Target: bacterial dephospho-CoA kinase

Target sequence: MSKIILGLAGEIVSGKGTTAKYICENHSGSSHRFSTMLRDVAKRMYLEENRENLQKISTIFRENFFDDILSSVIAKDVESDQHNVIAIDGVRRLADIEYLKKIPGFKLVYIETDIKKRFERIISRGENSDDTTKTFEDFQKDHEREAEKQIKDLKNQAEYMIDNNGSLEELYRQIDKLII

Starting minibinder sequence: MSEEELQLLRLRIARREYRELKKILLKHGFKPVSDKEPNIEAMGPTEGAVWMFRKDDTLVLLAANPRKGEIVLIVDSMEMEEEVPYEEAEEYLQ

A model of the two together, with the target as the first chain:
Amino acid sequence: MSKIILGLAGEIVSGKGTTAKYICENHSGSSHRFSTMLRDVAKRMYLEENRENLQKISTIFRENFFDDILSSVIAKDVESDQHNVIAIDGVRRLADIEYLKKIPGFKLVYIETDIKKRFERIISRGENSDDTTKTFEDFQKDHEREAEKQIKDLKNQAEYMIDNNGSLEELYRQIDKLII
Amino acid sequence: MSEEELQLLRLRIARREYRELKKILLKHGFKPVSDKEPNIEAMGPTEGAVWMFRKDDTLVLLAANPRKGEIVLIVDSMEMEEEVPYEEAEEYLQ
Repeated sequence: MSKIILGLAGEIVSGKGTTAKYICENHSGSSHRFSTMLRDVAKRMYLEENRENLQKISTIFRENFFDDILSSVIAKDVESDQHNVIAIDGVRRLADIEYLKKIPGFKLVYIETDIKKRFERIISRGENSDDTTKTFEDFQKDHEREAEKQIKDLKNQAEYMIDNNGSLEELYRQIDKLII
Repeated sequence: MSEEELQLLRLRIARREYRELKKILLKHGFKPVSDKEPNIEAMGPTEGAVWMFRKDDTLVLLAANPRKGEIVLIVDSMEMEEEVPYEEAEEYLQ
């Protein structure tokens, strides 16, 4: 059957990684990350896989060849991937999907999670977290200050929305619907 | 050791590691998104704290979870989102 390719976008701690992991473990899928190729380059060159080196490698390729070279690599990797269900973990800009959106079966998926729920997952992992209202308001202000136009553009362009404010089972059901 | 004593120990560790990671972030050029820092000295054993930092395209959440005795960095960059435990943070942030 034809491939199903899910480009996963969303705010920090929205559940992109959880979604990709579920696809790999429960749908015999695969996942691709922009960082994987950068880590491969770092390993091949015997460089440390720290933030600075990965960012330098990314910048070197994008500035010396073309800006969307990394998305072109992922698209070619996806085309050669034998899995029927493929996740792209960490789409952050429309440019990230320029090549991917040309592949039949590509779907841009936005994972929506309320800022309060994301905060609770960061600090408590808790259902029933205790009163943390004071620190939440500070987090909310920081998040509003850092609102990214590129994430909003991805949300506006997304063909599919997943609501990750509920249980894992509710998240998985929505993912299953995208695959079937 | 009682459960309450263990909670207070985890809280003390979380506060110390938070202070250390904050210094490391500042040393490597990360700047807080706002100048209102969470008051980790007033943080209770069942609370948590998050302070957001940025350097270029890299966003870092410095997150304290005293229930687990954990401090982690949640790093969001062009390359992907990663959770970096306290022990690995200095090497990763370079």

Every structure and binding outcome described here is computed, and none is measured.

## Candidate 1: G48Y+E79S+M80W

The starting design is the first incumbent, and three of its loop residues change. G48 grazes target I123, T132 and T135, E79 hydrogen-bonds to target S35 and S58 and lies against L38, and M80 rests on target S35. The candidate underperforms in silico and is dropped. The binder shifts, with S79 hydrogen-bonding to target Q55 and R62 and W80 meeting target L38, L54 and Q55. Packing lost at target I122 and I123 may outweigh these gains, though no single edit can be blamed.

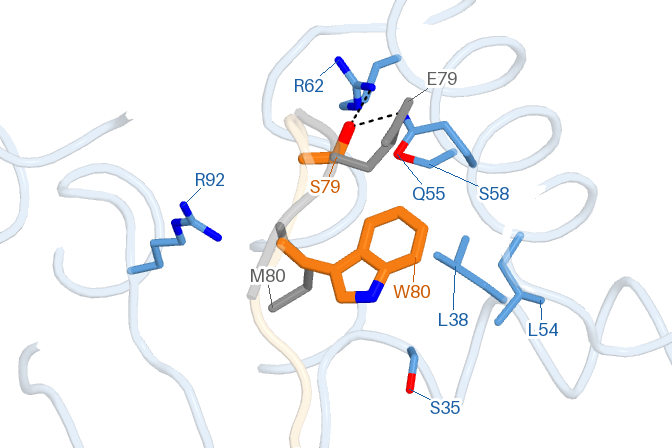
M80W and E79S near target S35, L38, L54, Q55 and R62, with the old binder overlaid on the new pose (old side chains gray, new orange, target blue). Only one of the repeated predictions is pictured each time, with dashes for its possible hydrogen bonds; some don't hold up in repeat predictions, and the text doesn't count them.

## Candidate 2: F30E+L93E

Glutamates replace binder loop residue F30, which lies against target R51, and helix residue L93, which only brushes it. The edits are expected to hurt badly and are not kept. The prediction cannot place the binder reliably. An acid beside an arginine looks attractive, but these hydrophobic residues may be needed for packing or for the binder's own fold.

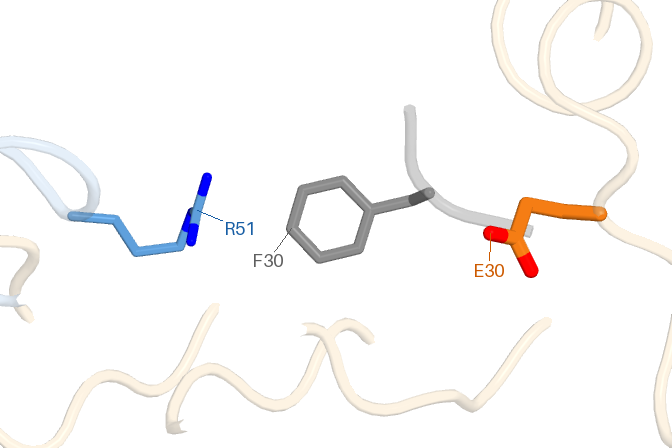
F30E beside target R51, with the variant overlaid on the earlier pose.

## Candidate 3: D76I+E79Q

Binder D76, on the third strand, contacts target I12 and forms a salt bridge with R92, while binder E79 engages target S35, L38 and S58. With both charges removed, the modelled interaction gets far weaker, and the incumbent stays. No dependable binding arrangement emerges. Loss of the salt bridge is a plausible cause, although the two edits are not separated.

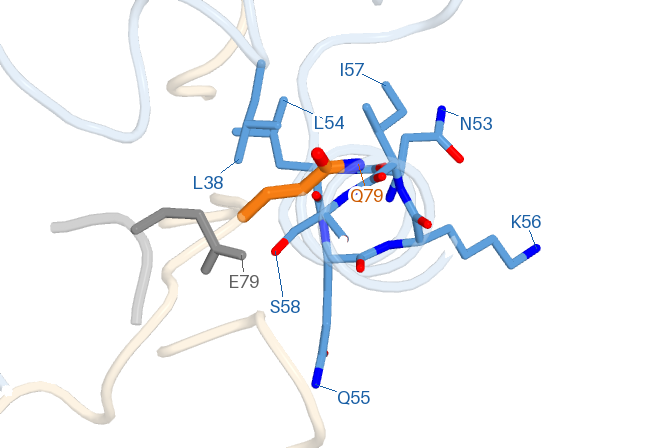
E79Q near target L38, Q55 and S58, with the variant overlaid on the earlier pose.

## Candidate 4: N65R

On the binder's second strand, N65 lies against target I123 and hydrogen-bonds to its backbone. Arginine outperforms it in silico, making this candidate the incumbent. R65 keeps the packing and moves its hydrogen bond to the backbone of target I122. Its long, flexible side chain probably suits this helix end well enough to offset the nearby positive charge of target R125.

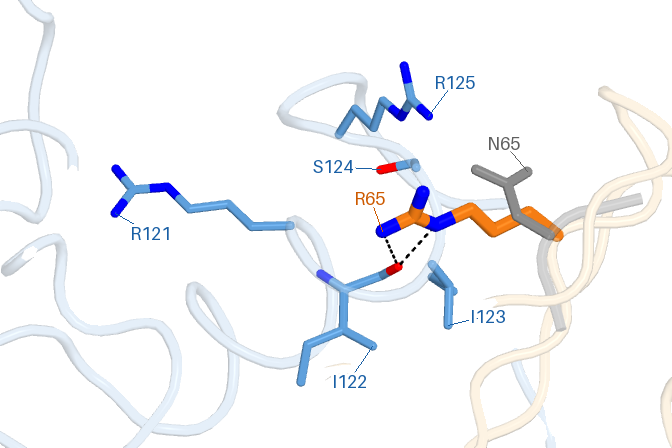
N65R alongside target residues R121 to R125.

## Candidate 5: E70K

This edit reverses the charge of binder E70, a third-strand residue that forms a salt bridge with target R125. It is expected to help and is carried forward. K70 has no lasting partner on the target, but binder T58 gains a hydrogen bond to target Q55, and binder R65 reaches target S124. Contacts with target D138, F139 and E146 are also lost, so the contacts do not clearly explain the gain.

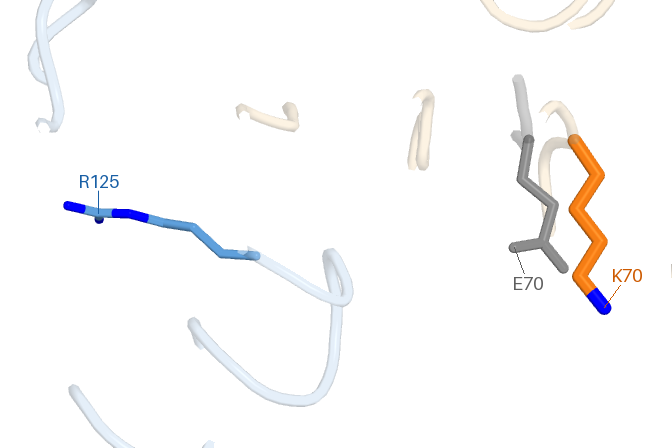
E70K with target R125.

## Candidate 6: S77D

Binder loop residue S77 hydrogen-bonds through its backbone to target R92. With aspartate here, the modelled interaction gets weaker, and the incumbent stands. D77 keeps that bond and adds a salt bridge with target R51. Elsewhere, binder K68 pairs with target E127, while binder R65 leaves target S124 and approaches R125. Repulsion between the two arginines may cancel the value of the new salt bridges.

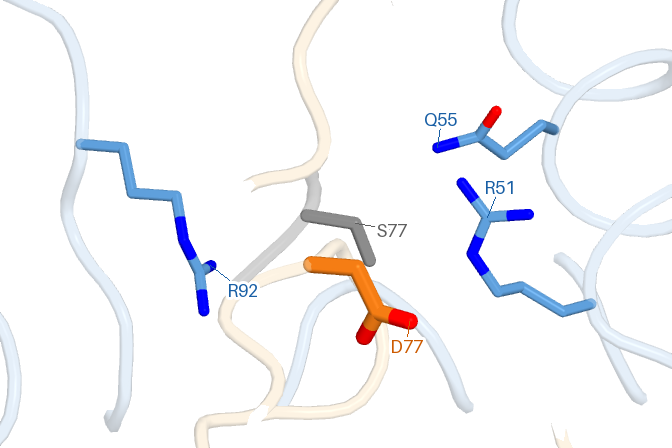
S77D among target R51, Q55 and R92.

## Candidate 7: G48F

Binder G48 sits in a loop, only lightly touching target I123 and T135. Phenylalanine underperforms by a wide margin in silico and is rejected. The binder's placement becomes uncertain. A ring may not fit here, or the loop may need glycine's backbone freedom, and either reading agrees with the earlier candidate containing G48Y.

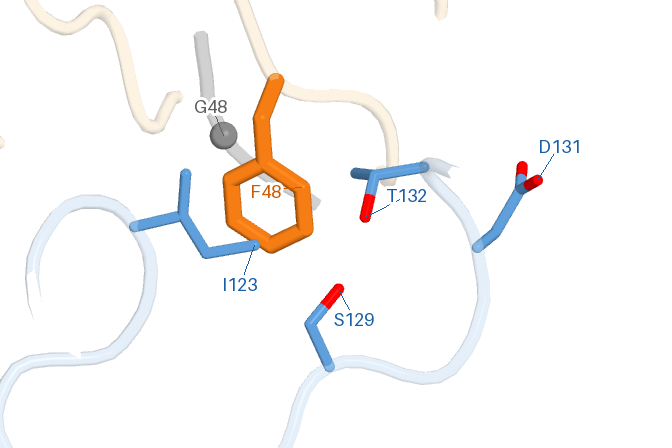
G48F near target I123, S129, D131 and T132.

## Candidate 8: L59K+E79T

Binder L59, on the second strand, skims target E146, and binder E79 now has only marginal contacts, including target S35 and L38. Together the edits are expected to hurt, so neither is retained. K59 lies against target E146 and forms a salt bridge with E148, while T79 settles against target S35 and L38. Packing around target F139 is reshuffled, and binder M78 leaves target R93. These mixed changes offer no clear cause.

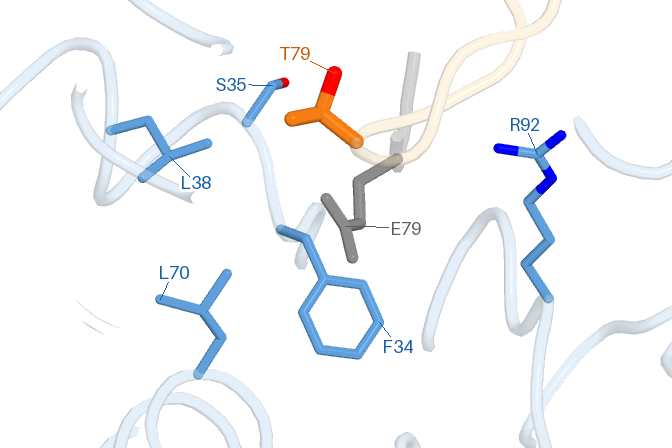
E79T among target F34, S35, L38, L70 and R92.

## Candidate 9: A64F+I71A+S77D

In the binder's strands, A64 grazes target I123 and I71 has no persistent target contact, while loop residue S77 makes its backbone bond to target R92. The modelled interaction gets stronger, and all three edits enter the incumbent. Their own contacts hardly change. However, binder M52 and L61 regain target E146 and F139, respectively, although binder E82 loses its salt bridge with target R39. Because S77D alone is unfavorable, the benefit probably depends on one or both strand edits, perhaps through altered packing within the binder.

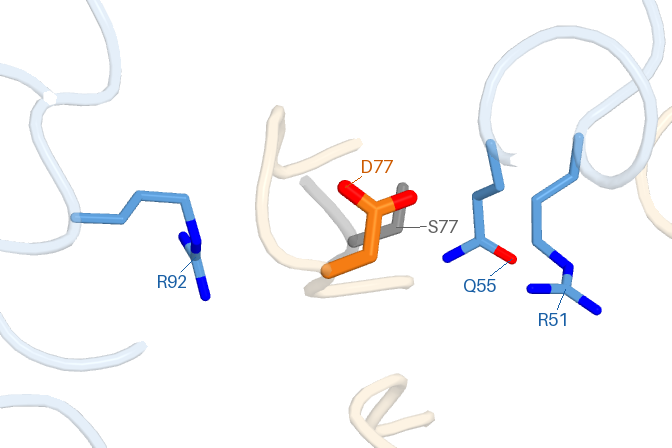
S77D with target R51, Q55 and R92.

## Candidate 10: M52A

From the binder's first strand, M52 stretches across target F139, D142, H143 and E146. Shortening it is expected to hurt, and methionine stays. A52 reaches only target D142, which suggests that a long side chain is needed to cover this helix face.

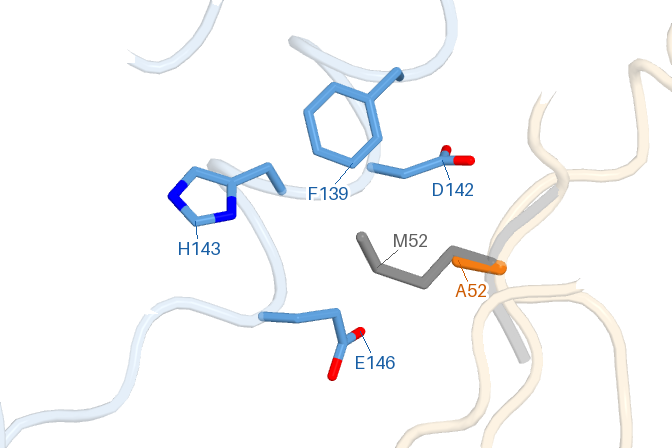
M52A facing target F139, D142, H143 and E146.

## Candidate 11: K70E+M80G

Binder K70, which has no stable target partner, reverts to glutamate, and binder M80 gives up the side chain that rests on target S35. The pair outperforms the incumbent in silico and is adopted. E70 does not recover its salt bridge, and G80 merely brushes target D89. Binder R54 gains a salt bridge with target E148, and binder K55 no longer crowds the like-charged target R51. Glycine may let the loop settle differently, but its effect is not isolated.

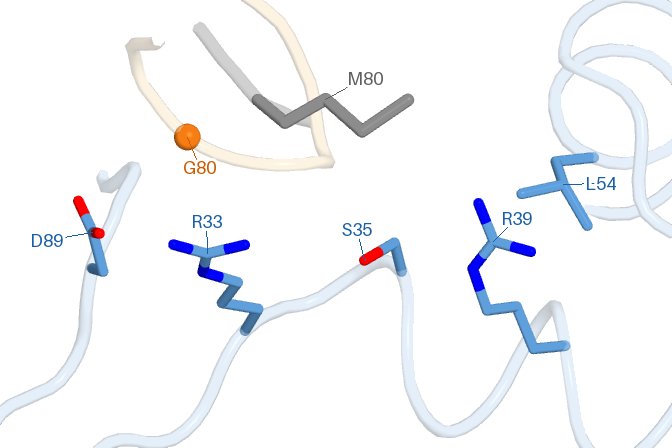
M80G near target R33, S35, R39, L54 and D89.

## Candidate 12: L61W

On the second strand, binder L61 fits against a hydrophobic patch formed by target I12, I122 and F139. The modelled interaction gets much weaker with tryptophan, so leucine remains. W61 touches target I12 and F139 but misses I122, and binder M52 loses target F139. The bulky ring probably keeps the surfaces from seating closely.

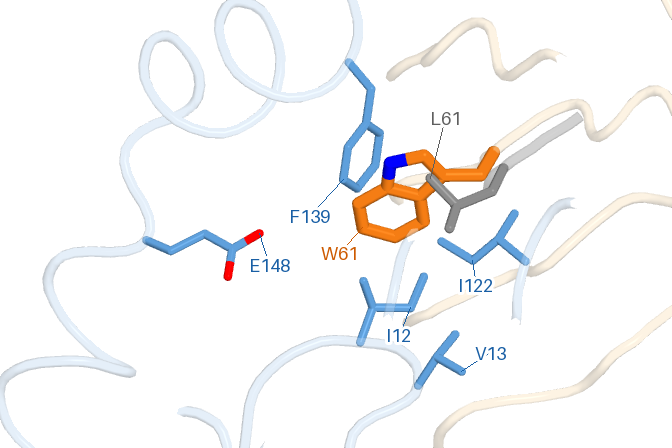
L61W among target I12, V13, I122, F139 and E148.

## Candidate 13: M78V+G80L

Binder loop residue M78 now makes backbone hydrogen bonds to target S35 and lies against S35, L54 and Q55, while binder G80 skims target D89. This candidate underperforms in silico and is set aside. L80 contacts target S35, but V78 retains none of methionine's contacts, and binder D56 and D57 both lose target Q55. A short, branched valine may lack the reach, or leucine may constrain the loop.

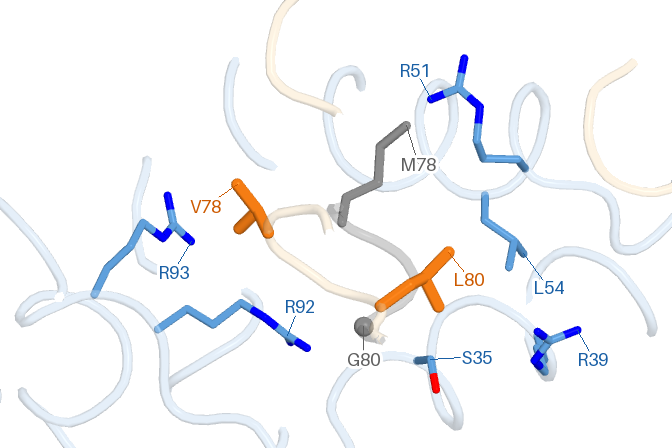
M78V and G80L near target S35, R51, L54 and R92, with the old binder overlaid on the new pose.

## Candidate 14: T46G

Binder loop residue T46 makes glancing contact with target D131 and T132. The edit is expected to be neutral, and the incumbent is unchanged. G46 is similarly peripheral, brushing target R125 and D131, so the threonine side chain probably contributes little.

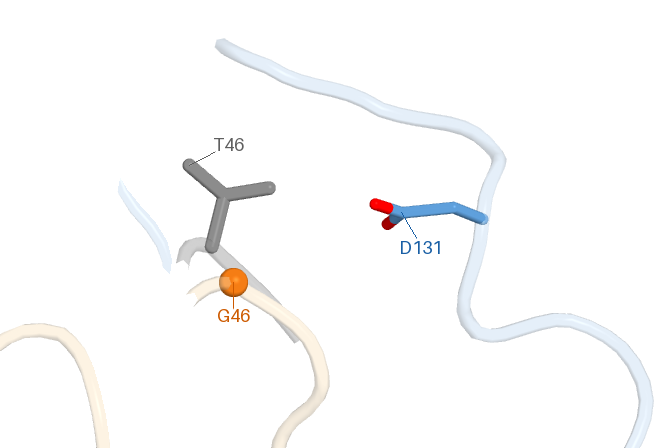
T46G beside target D131.

## Candidate 15: I74L

On the third strand, binder I74 contacts target I12, V13 and I122. Leucine performs about equally in silico, and isoleucine is kept. L74 holds target V13 and I122 but loses I12, while binder E81 gains backbone partners in target K16 and G17. Similar size and hydrophobicity probably make the swap tolerable.

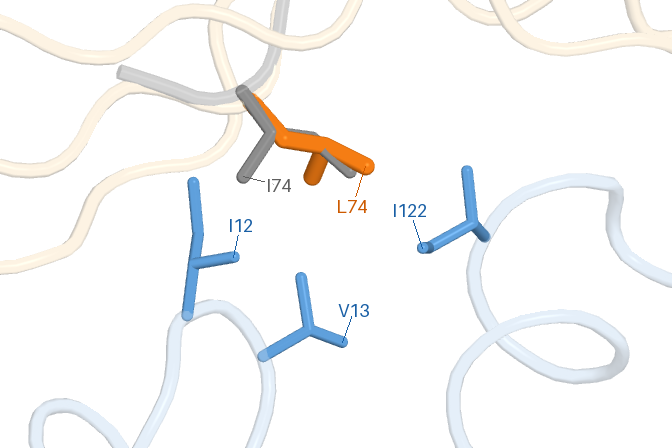
I74L against target I12, V13 and I122.

## Final design and target preferences

The best design is candidate 11, which differs from the start by A64F+N65R+I71A+S77D+M80G. Its modelled interaction is far stronger than that of the starting design, and its interface is confidently predicted.

Final sequence: MSEEELQLLRLRIARREYRELKKILLKHGFKPVSDKEPNIEAMGPTEGAVWMFRKDDTLVLLAFRPRKGEAVLIVDDMEGEEEVPYEEAEEYLQ

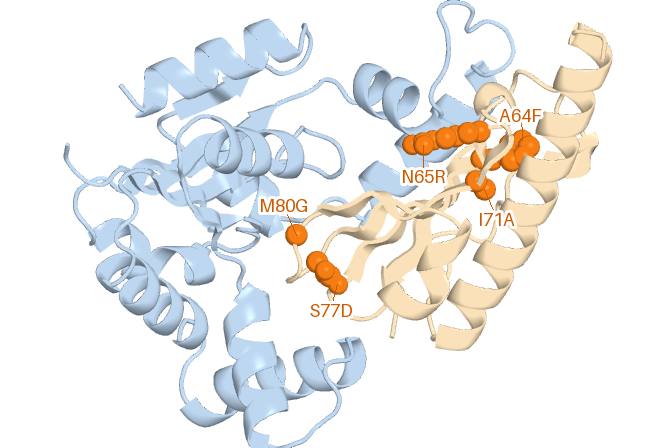
The final complex, with the target pale blue, the binder pale orange and side chains that differ from the start as orange spheres.

The predictions favor a binder sheet that covers target I12, V13, F119, I122 and F139 with medium-sized aliphatic side chains, here V50, L61 and I74, with leucine also tolerated at 74. They favor methionine's reach at binder position 52, along the target helix from F139 to E146, and arginine at binder position 65, against target I122 to S124.

Complementary charges surround this core in the final model. Binder K36 pairs with target D138, and binder R54 with target E146 and E148. Binder D76, D77 and E79 pair with target K16, R51 and R39, respectively. Binder M78 anchors its loop at target S35, and glycine is preferred at binder position 80, though it is tested only in combination.

The predictions argue against aromatic bulk at binder positions 48 and 61 and against truncating M52. Replacing binder F30, L93, D76, M78 or E79 also looks risky, but that evidence comes entirely from combined edits. A new salt bridge does not by itself ensure better predicted binding, so added charges are best judged by how the whole interface responds.